Biochemist: The target is a DUF3396 domain-containing protein from Corallococcus.

Target sequence: MQYLEDQGPEKARELALSLAELLPFSTGHAGLSLSFTRGRSKLLPLLRDQLVQHPGWDVPRESTWGMGEGVDGIHWLNFLGPPLLETVGGIQALRSHLSHPETSVQELTGGRALISLGPAPLAGDTKLGETLPAYRELARFLEPWLLPFPHVNTWDGYTDEEARLWWRRFLEAPPEKISDPRDG

Starting minibinder: MIESNYDGKTWIFRFSLESGGLEVEIKFKYKDGKSNRILKFKVDSSVSVEDIKEVIRKEMGEQ

Backbone model:
Amino acid sequence: MQYLEDQGPEKARELALSLAELLPFSTGHAGLSLSFTRGRSKLLPLLRDQLVQHPGWDVPRESTWGMGEGVDGIHWLNFLGPPLLETVGGIQALRSHLSHPETSVQELTGGRALISLGPAPLAGDTKLGETLPAYRELARFLEPWLLPFPHVNTWDGYTDEEARLWWRRFLEAPPEKISDPRDG
Amino acid sequence: MIESNYDGKTWIFRFSLESGGLEVEIKFKYKDGKSNRILKFKVDSSVSVEDIKEVIRKEMGEQ
Repeated sequence: MQYLEDQGPEKARELALSLAELLPFSTGHAGLSLSFTRGRSKLLPLLRDQLVQHPGWDVPRESTWGMGEGVDGIHWLNFLGPPLLETVGGIQALRSHLSHPETSVQELTGGRALISLGPAPLAGDTKLGETLPAYRELARFLEPWLLPFPHVNTWDGYTDEEARLWWRRFLEAPPEKISDPRDG
Repeated sequence: MIESNYDGKTWIFRFSLESGGLEVEIKFKYKDGKSNRILKFKVDSSVSVEDIKEVIRKEMGEQ
């Protein structure tokens, strides 16, 4: 957030793009992300309600399992390169399936592309009814190529179902708020 | 399906915008599946974008 507040989202996008252009990437992304210096196993369980409320925050994949073989979630900026870009149907498929007015598809050299989901990254707030429709549209299109559910990552304090629900947050309806288990 | 295999590597990257600042993470995995490398940078007043680009260029010219 501090970089975003100091430099603005356009500068952040330009930086990400300038670095990405140097790389023969198969996949990449940029957006809002949690950072754990230490204590992921202690801190992540405390964030359950925030993760439900703010679907635009990413919990980074900790393991290298499946690295480069698929799409690692949906983000503000999504980079696709060979062979993944061709596999999903290329620029033509992206442009024909992505109709949200804030979504842009930019062709890059070397069979690479950038999909931007608006002028700035969004955290969203489900209590305010913010559903992130551009993120959800991209998620629906890319679902067949999303990396597997990340239960092999250490999501201490979460059941496999809770972590799977989070992973699929742009594909599932937002969970109804239940603050007291006596109701359930 | 053909993976990206520049120099025998599969390249991915992550660019994180977080409350503590800006982190850049570049990962590559060798096609033998036995090794990978992760380069991490925290952009601040002492590490410039051009510094990061130079490290990337060097890594692409080496194994």

All structures and binding effects discussed here are computed predictions, not experimental measurements.

The first trial is D32N, in a binder loop. Does it retain, exceed or fall short of the starting design's binding?

Structural biologist: It is predicted to fall short, so we keep the starting design. Neither aspartate nor asparagine makes lasting contact with the target here. Binder Leu17 loses its contact with target Ala12, but the contacts don't explain how removing this charge would cause that.

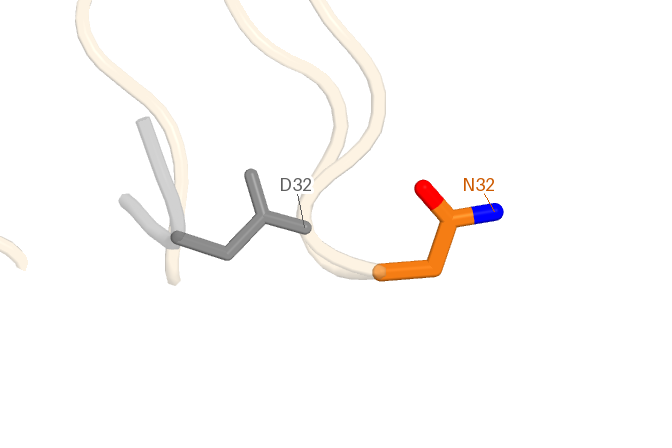
D32N, with the old side chain gray and the new one orange; target residues, blue in other close-ups, are too distant to appear. Only one of the repeated predictions is pictured each time, with dashes for its possible hydrogen bonds; the discussion ignores those that don't recur across predictions.

Biochemist: Does L17I, in the binder's first strand, compromise binding?

Structural biologist: Yes, it is predicted to, and we set it aside. Isoleucine keeps the backbone hydrogen bonds to target Gly31 and Ser33 and still rests against Gly31, Leu32 and Trp76. It no longer reaches target Ala12, perhaps because it branches closer to the backbone. The salt bridge from binder Lys29 to target Glu69 also disappears.

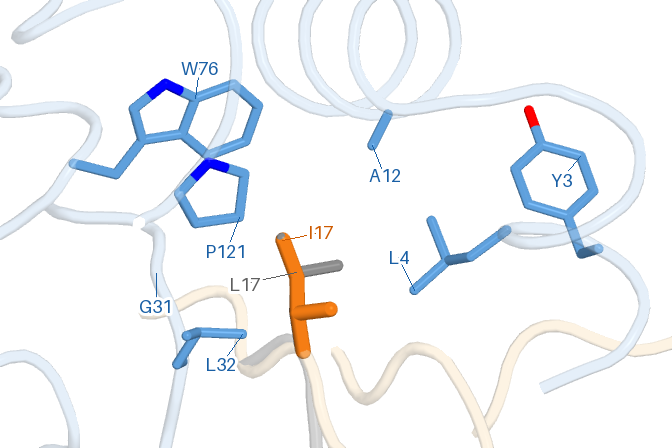
L17I beside target Ala12, Gly31, Leu32 and Trp76.

Biochemist: How would you characterise the impact of L17I with E23L, in the second strand, on the bound state?

Structural biologist: The modelled bound state is destabilised, so the starting design stays. Leucine cannot make the side-chain hydrogen bond that binder Glu23 offers target Ser35. That may contribute, but this variant cannot be placed reliably, so its contacts are unknown.

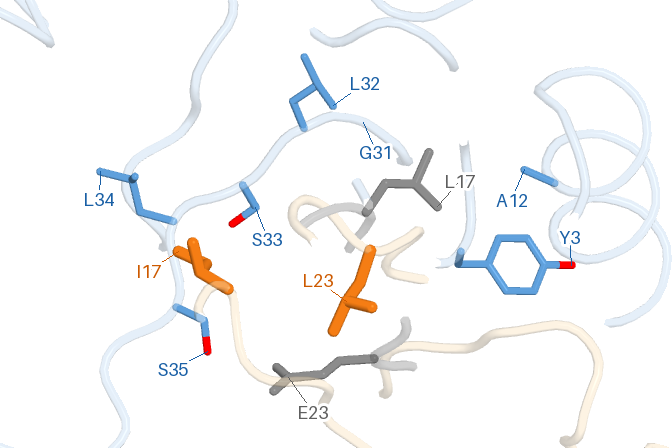
L17I and E23L overlaid on the earlier pose, near target Gly31, Leu32, Ser33 and Ser35.

Biochemist: Does I2L with K27R retain, exceed or fall short of the starting design's binding?

Structural biologist: It falls short in the prediction, and neither mutation is kept. Binder Ile2, in a loop, only grazes target Pro82, while Lys27 in the second strand lies against target Met67. Both substitutions are conservative, yet the variant's position is uncertain, and I can't separate their effects.

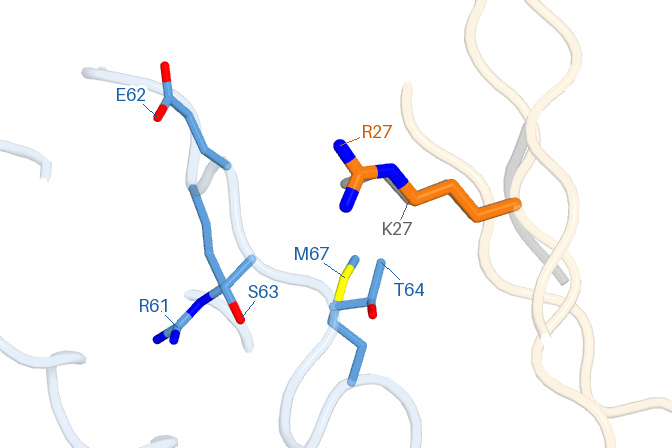
K27R near target Arg61, Thr64 and Met67.

Biochemist: Does W11A with L17I, both in the first strand, compromise binding?

Structural biologist: No, it's a predicted improvement, and both mutations enter the best design so far. Like tryptophan, binder Ala11 touches target Leu23 and Pro24 and pairs with the backbone of Ser26, although another hydrogen bond to Ser26 goes. Ile17 again lacks contact with target Ala12. Binder Arg14 gains a hydrogen bond to the backbone of target Arg61, binder Phe28 meets target Leu23, and binder Asn36 leaves target Thr64.

Since L17I alone is unfavorable, the gain points to W11A, at least alongside Ile17. A smaller side chain may let its neighbours settle closer to the target.

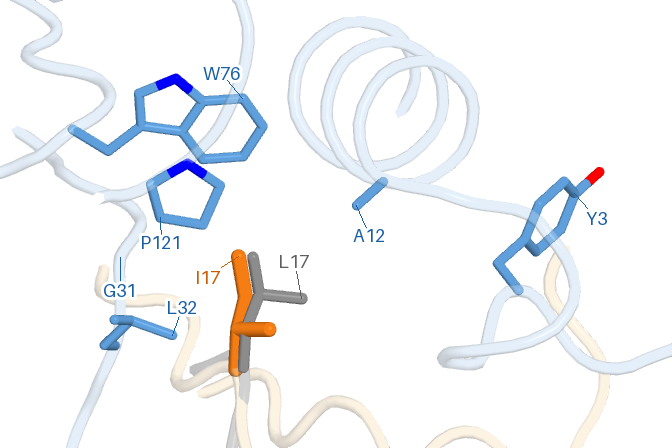
L17I in the W11A variant, with target Gly31, Leu32 and Trp76.

Biochemist: What does I52V, in the binder's helix, do to the bound state?

Structural biologist: It is predicted to destabilise it greatly, so Ile52 stays. That isoleucine leans on Leu19 in a target helix. Valine is one methyl group smaller and could leave a gap in the hydrophobic packing, though there is no dependable arrangement of the variant to confirm that.

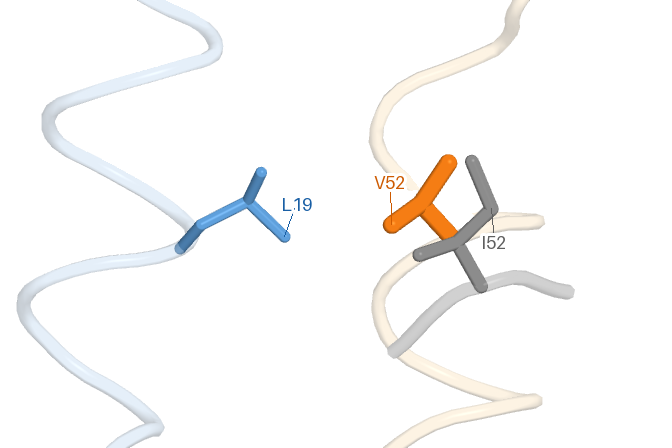
I52V next to target Leu19.

Biochemist: Does F15I, in the first strand, retain, exceed or fall short of the binding of the best design so far?

Structural biologist: Its computed binding exceeds it, and F15I is carried forward. Isoleucine preserves the backbone hydrogen bonds to target His29 and Gly31 and the contacts with Ala16 and Ala30. Both this position and binder Lys53 lose touch with target Leu19, so added contact isn't the explanation. Isoleucine's preference for strands may help.

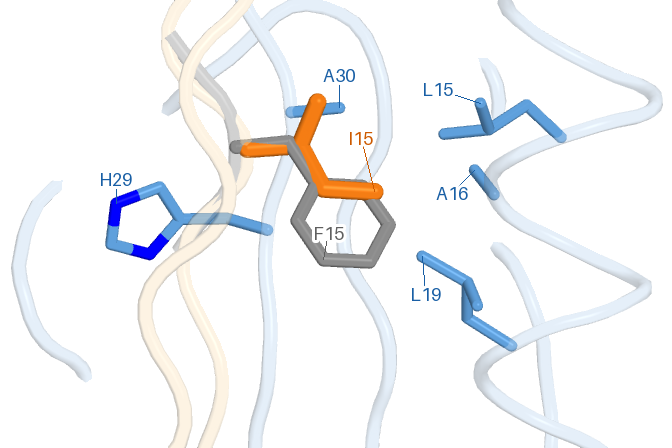
F15I among target Leu15, Ala16, Leu19, His29 and Ala30.

Biochemist: Does I56R, in the helix, compromise binding?

Structural biologist: Yes, severely in the prediction, so it is dropped. Binder Ile56 sits against target Leu23, whereas arginine hydrogen-bonds to the backbone of target Leu22. The binder shifts, and its Val24, Val49 and Lys53 lose their packing against target Leu19, Leu15 and Ser18, respectively. A long, charged side chain seems ill suited to this hydrophobic surface.

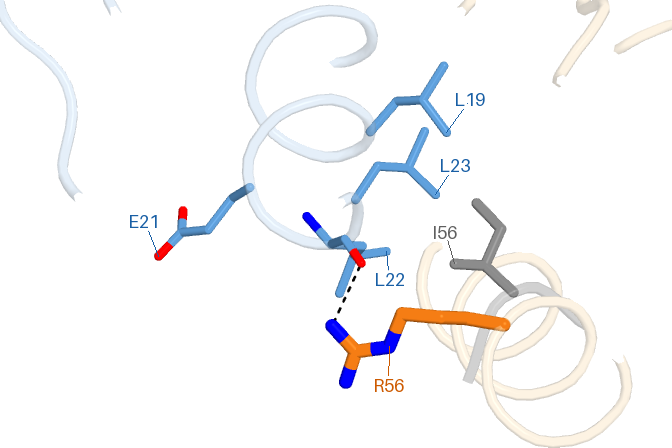
I56R with target Leu19, Glu21, Leu22 and Leu23.

Biochemist: How do L22H, in the second strand, and R57Q, in the helix, affect the bound state?

Structural biologist: The modelled bound state is strongly destabilised, and neither is kept. Beforehand, binder Leu22 contacts target Tyr3, and binder Arg57 just brushes target Leu22. The new contacts can't be assigned with confidence. Putting polar histidine at a hydrophobic contact is a plausible cause, but this trial doesn't isolate it.

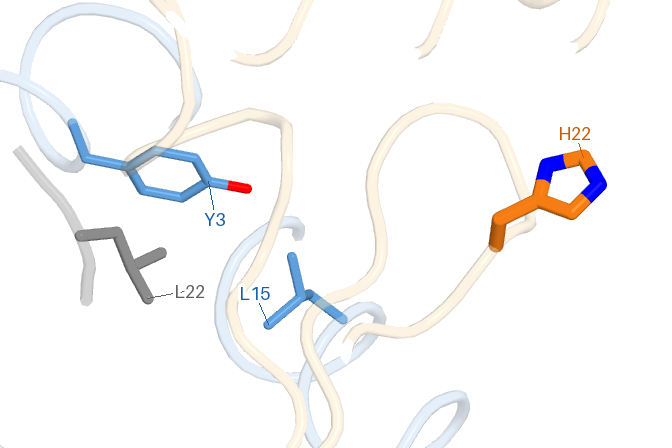
L22H and R57Q overlaid on the earlier pose, with target Tyr3 and Leu15.

Biochemist: Does K9G, in the first strand, retain, exceed or fall short of the binding of the best design so far?

Structural biologist: It roughly retains the predicted binding, and Lys9 stays. Either residue only skims target Pro24. Elsewhere, gains and losses may offset each other: binder Ile15 reaches target Leu19, for example, while binder Met60 leaves target Pro24.

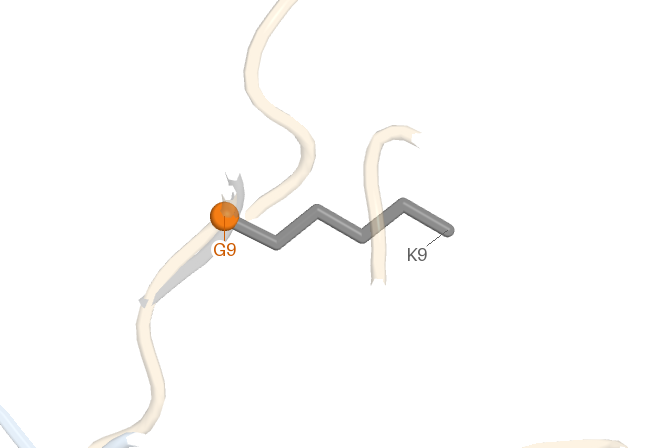
K9G, with no target residue near enough to draw.

Biochemist: Does E18N, in the same strand, compromise binding?

Structural biologist: No, it's predicted to be about level, and we keep Glu18. Glutamate pairs through its backbone with target Met1, and both touches and hydrogen-bonds to Ser35. Asparagine instead bonds to the backbone of target Ser33 and meets Trp57. Binder Glu23 picks up the bond to target Ser35, and binder Ile52 meets target Leu19, so this looks like an even exchange.

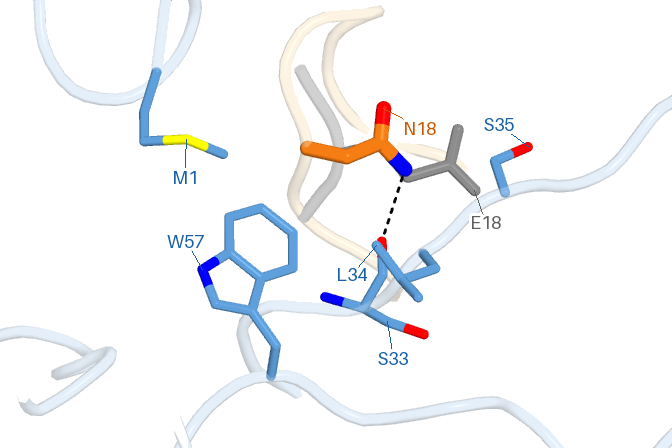
E18N near target Met1, Ser33, Ser35 and Trp57.

Biochemist: How would you characterise the bound state with R14A, in the first strand, and K53M, in the helix?

Structural biologist: It is destabilised in the prediction, so both are discarded. Binder Ala14 still touches target His29 but loses arginine's hydrogen bond to the Arg61 backbone. Binder Met53 lies against target Leu19 and Leu22, giving up lysine's contact and hydrogen bond with Ser18. Either loss could matter, and gains such as a bond from binder Ser16 to target Ser33 apparently don't compensate.

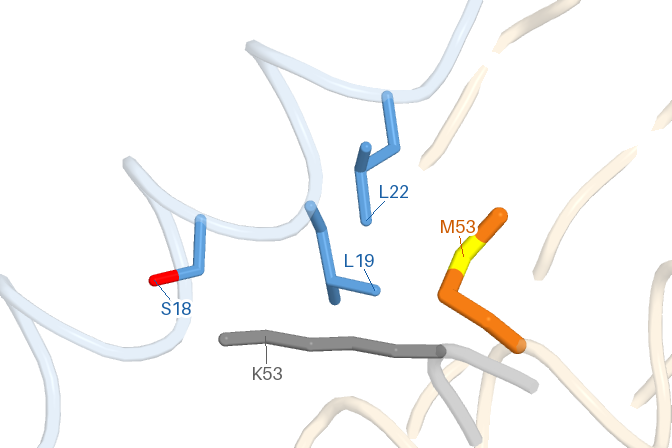
K53M beside target Ser18, Leu19 and Leu22.

Biochemist: Does A11Y retain, exceed or fall short of the binding of the best design so far?

Structural biologist: It is expected to fall short, so Ala11 stays. Tyrosine still touches target Pro24 and pairs with Ser26, but loses the backbone hydrogen bond to Pro24 and the contact with Leu23. Binder Phe28 also leaves target Leu23. As with tryptophan, a bulky ring seems to hinder close approach.

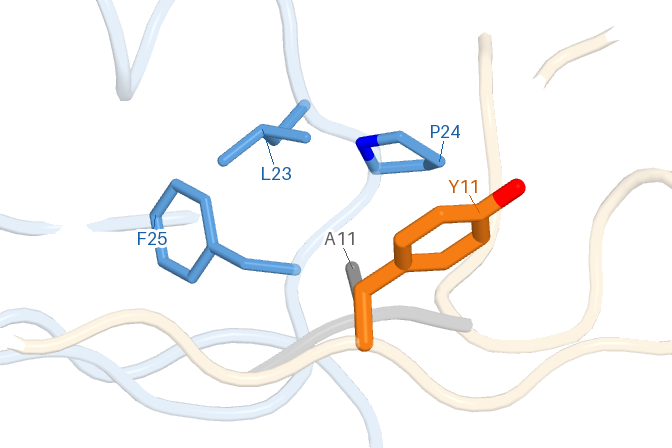
A11Y with target Leu23, Pro24 and Phe25.

Biochemist: Does L22R, in the binder's second strand, compromise binding?

Structural biologist: Yes, the predicted loss is large, and we keep leucine. The binder docks differently, with Arg22 against target Leu32, whereas leucine meets target Tyr3. Together with the histidine variant, this suggests the position prefers a hydrophobic side chain.

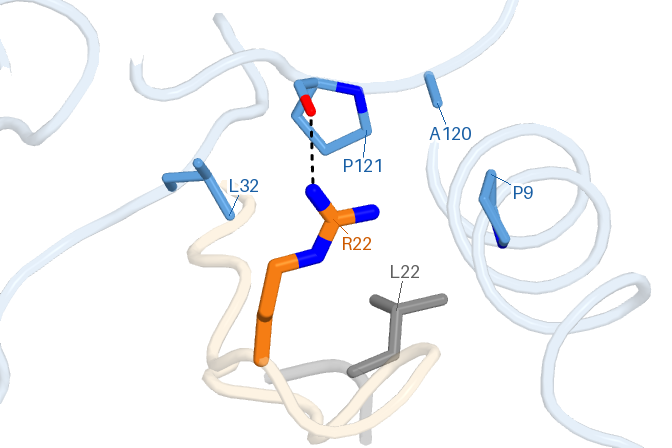
L22R with the old binder overlaid on the new pose, near target Pro9, Leu32, Ala120 and Pro121.

Biochemist: What is the impact of A11P with I17L on the bound state?

Structural biologist: The computed bound state is greatly destabilised, and neither is adopted. Binder Pro11 touches target Pro24 but loses the Leu23 contact and the backbone bonds to Pro24 and Ser26. Binder Leu17 keeps its bond to target Gly31 but loses the Ser33 bond and its packing. Proline has no amide hydrogen to donate, which could disrupt strand pairing, although either mutation may contribute.

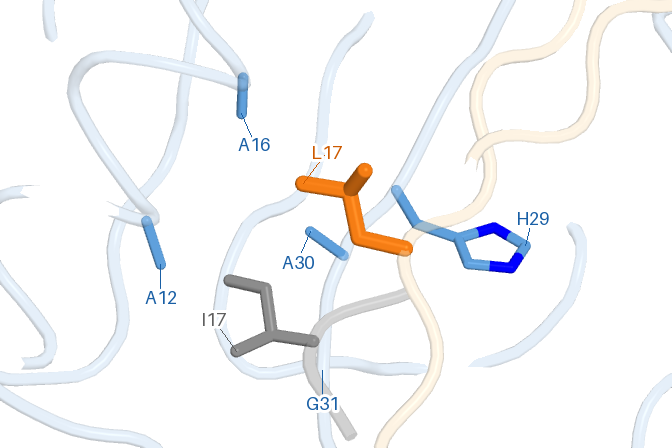
I17L with the old binder overlaid on the new pose, near target Ala12, Ala16, Ala30 and Gly31.

Biochemist: Does G8V, in a loop, with E18I retain, exceed or fall short of the binding of the best design so far?

Structural biologist: It is predicted to exceed it, and both are kept. Binder Ile18 rests against target Ser33 and Ser35, giving up glutamate's hydrogen bonds to Met1 and Ser35. Val8 makes glancing contact with target Pro24, where glycine has no lasting partner, and binder Tyr6 leaves that proline. Binder Glu23 bonds to target Ser35 and binder Ile52 meets target Leu19, but those gains also accompany the neutral E18N. Isoleucine may suit the strand better, though the credit can't be divided.

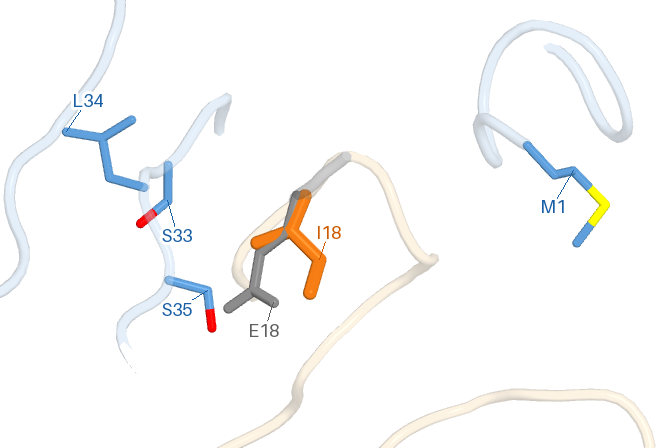
E18I beside target Met1, Ser33, Leu34 and Ser35.

Biochemist: Does I26Q with F28S, both in the second strand, compromise binding?

Structural biologist: Yes, heavily in the prediction, so both are rejected. Binder Ile26 and Phe28 each lie against target Leu23. Gln26 still reaches it, but Ser28 has no stable contact, and binder Ile56 loses that leucine too. New hydrogen bonds form elsewhere, yet the polar pair probably dismantles the hydrophobic cover over target Leu23.

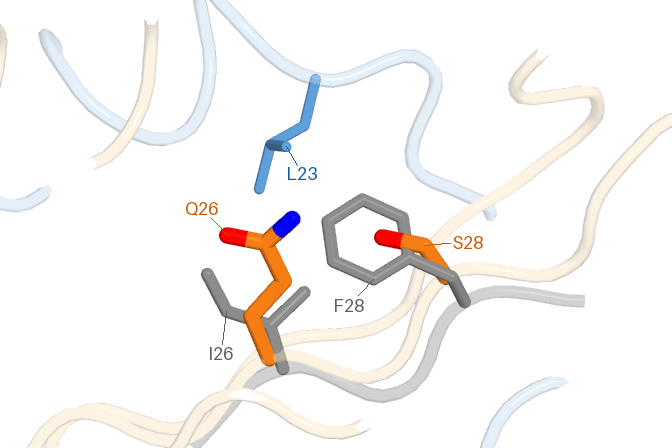
I26Q and F28S around target Leu23.

Biochemist: Which design is best overall?

Structural biologist: The one carrying G8V, W11A, F15I, L17I and E18I. It is predicted to bind far better than the starting design, and its interface is modelled with confidence.

Its sequence is: MIESNYDVKTAIFRISIISGGLEVEIKFKYKDGKSNRILKFKVDSSVSVEDIKEVIRKEMGEQ

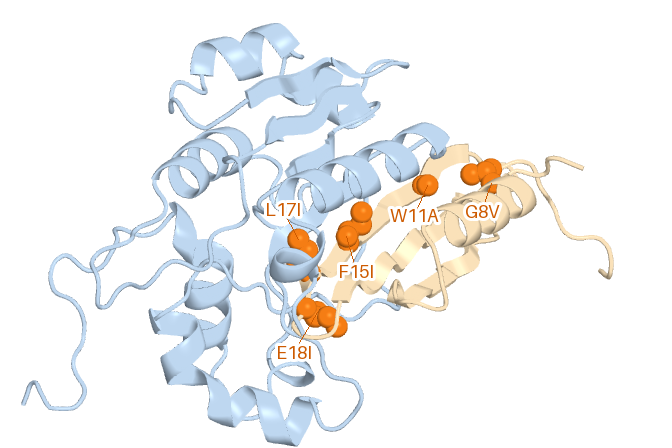
The final complex, with the target pale blue, the binder pale orange and side chains that differ from the start as orange spheres.

Biochemist: What does this target want from a binder?

Structural biologist: The predictions favor a strand whose positions 11, 13, 15 and 17 pair with the target backbone between Pro24 and Ser33. They prefer small alanine at 11 and isoleucine over phenylalanine at 15. Binder Phe13, never varied, sets its ring among target Ala20, Leu23, Phe25 and Phe79. Isoleucines at 17 and 18 are supported only in combination with other mutations.

They also favor hydrophobic side chains at binder positions 22, 26, 28, 52 and 56, covering target Leu15, Leu19, Leu22 and Leu23. Binder Arg14, which bonds to the target backbone, and Lys53 look worth keeping, though they are only tested together.

The changes to avoid, as modelled, are bulky rings or proline at 11, a shorter side chain at 52, and polar or charged residues on that hydrophobic face, even when they bring a new hydrogen bond.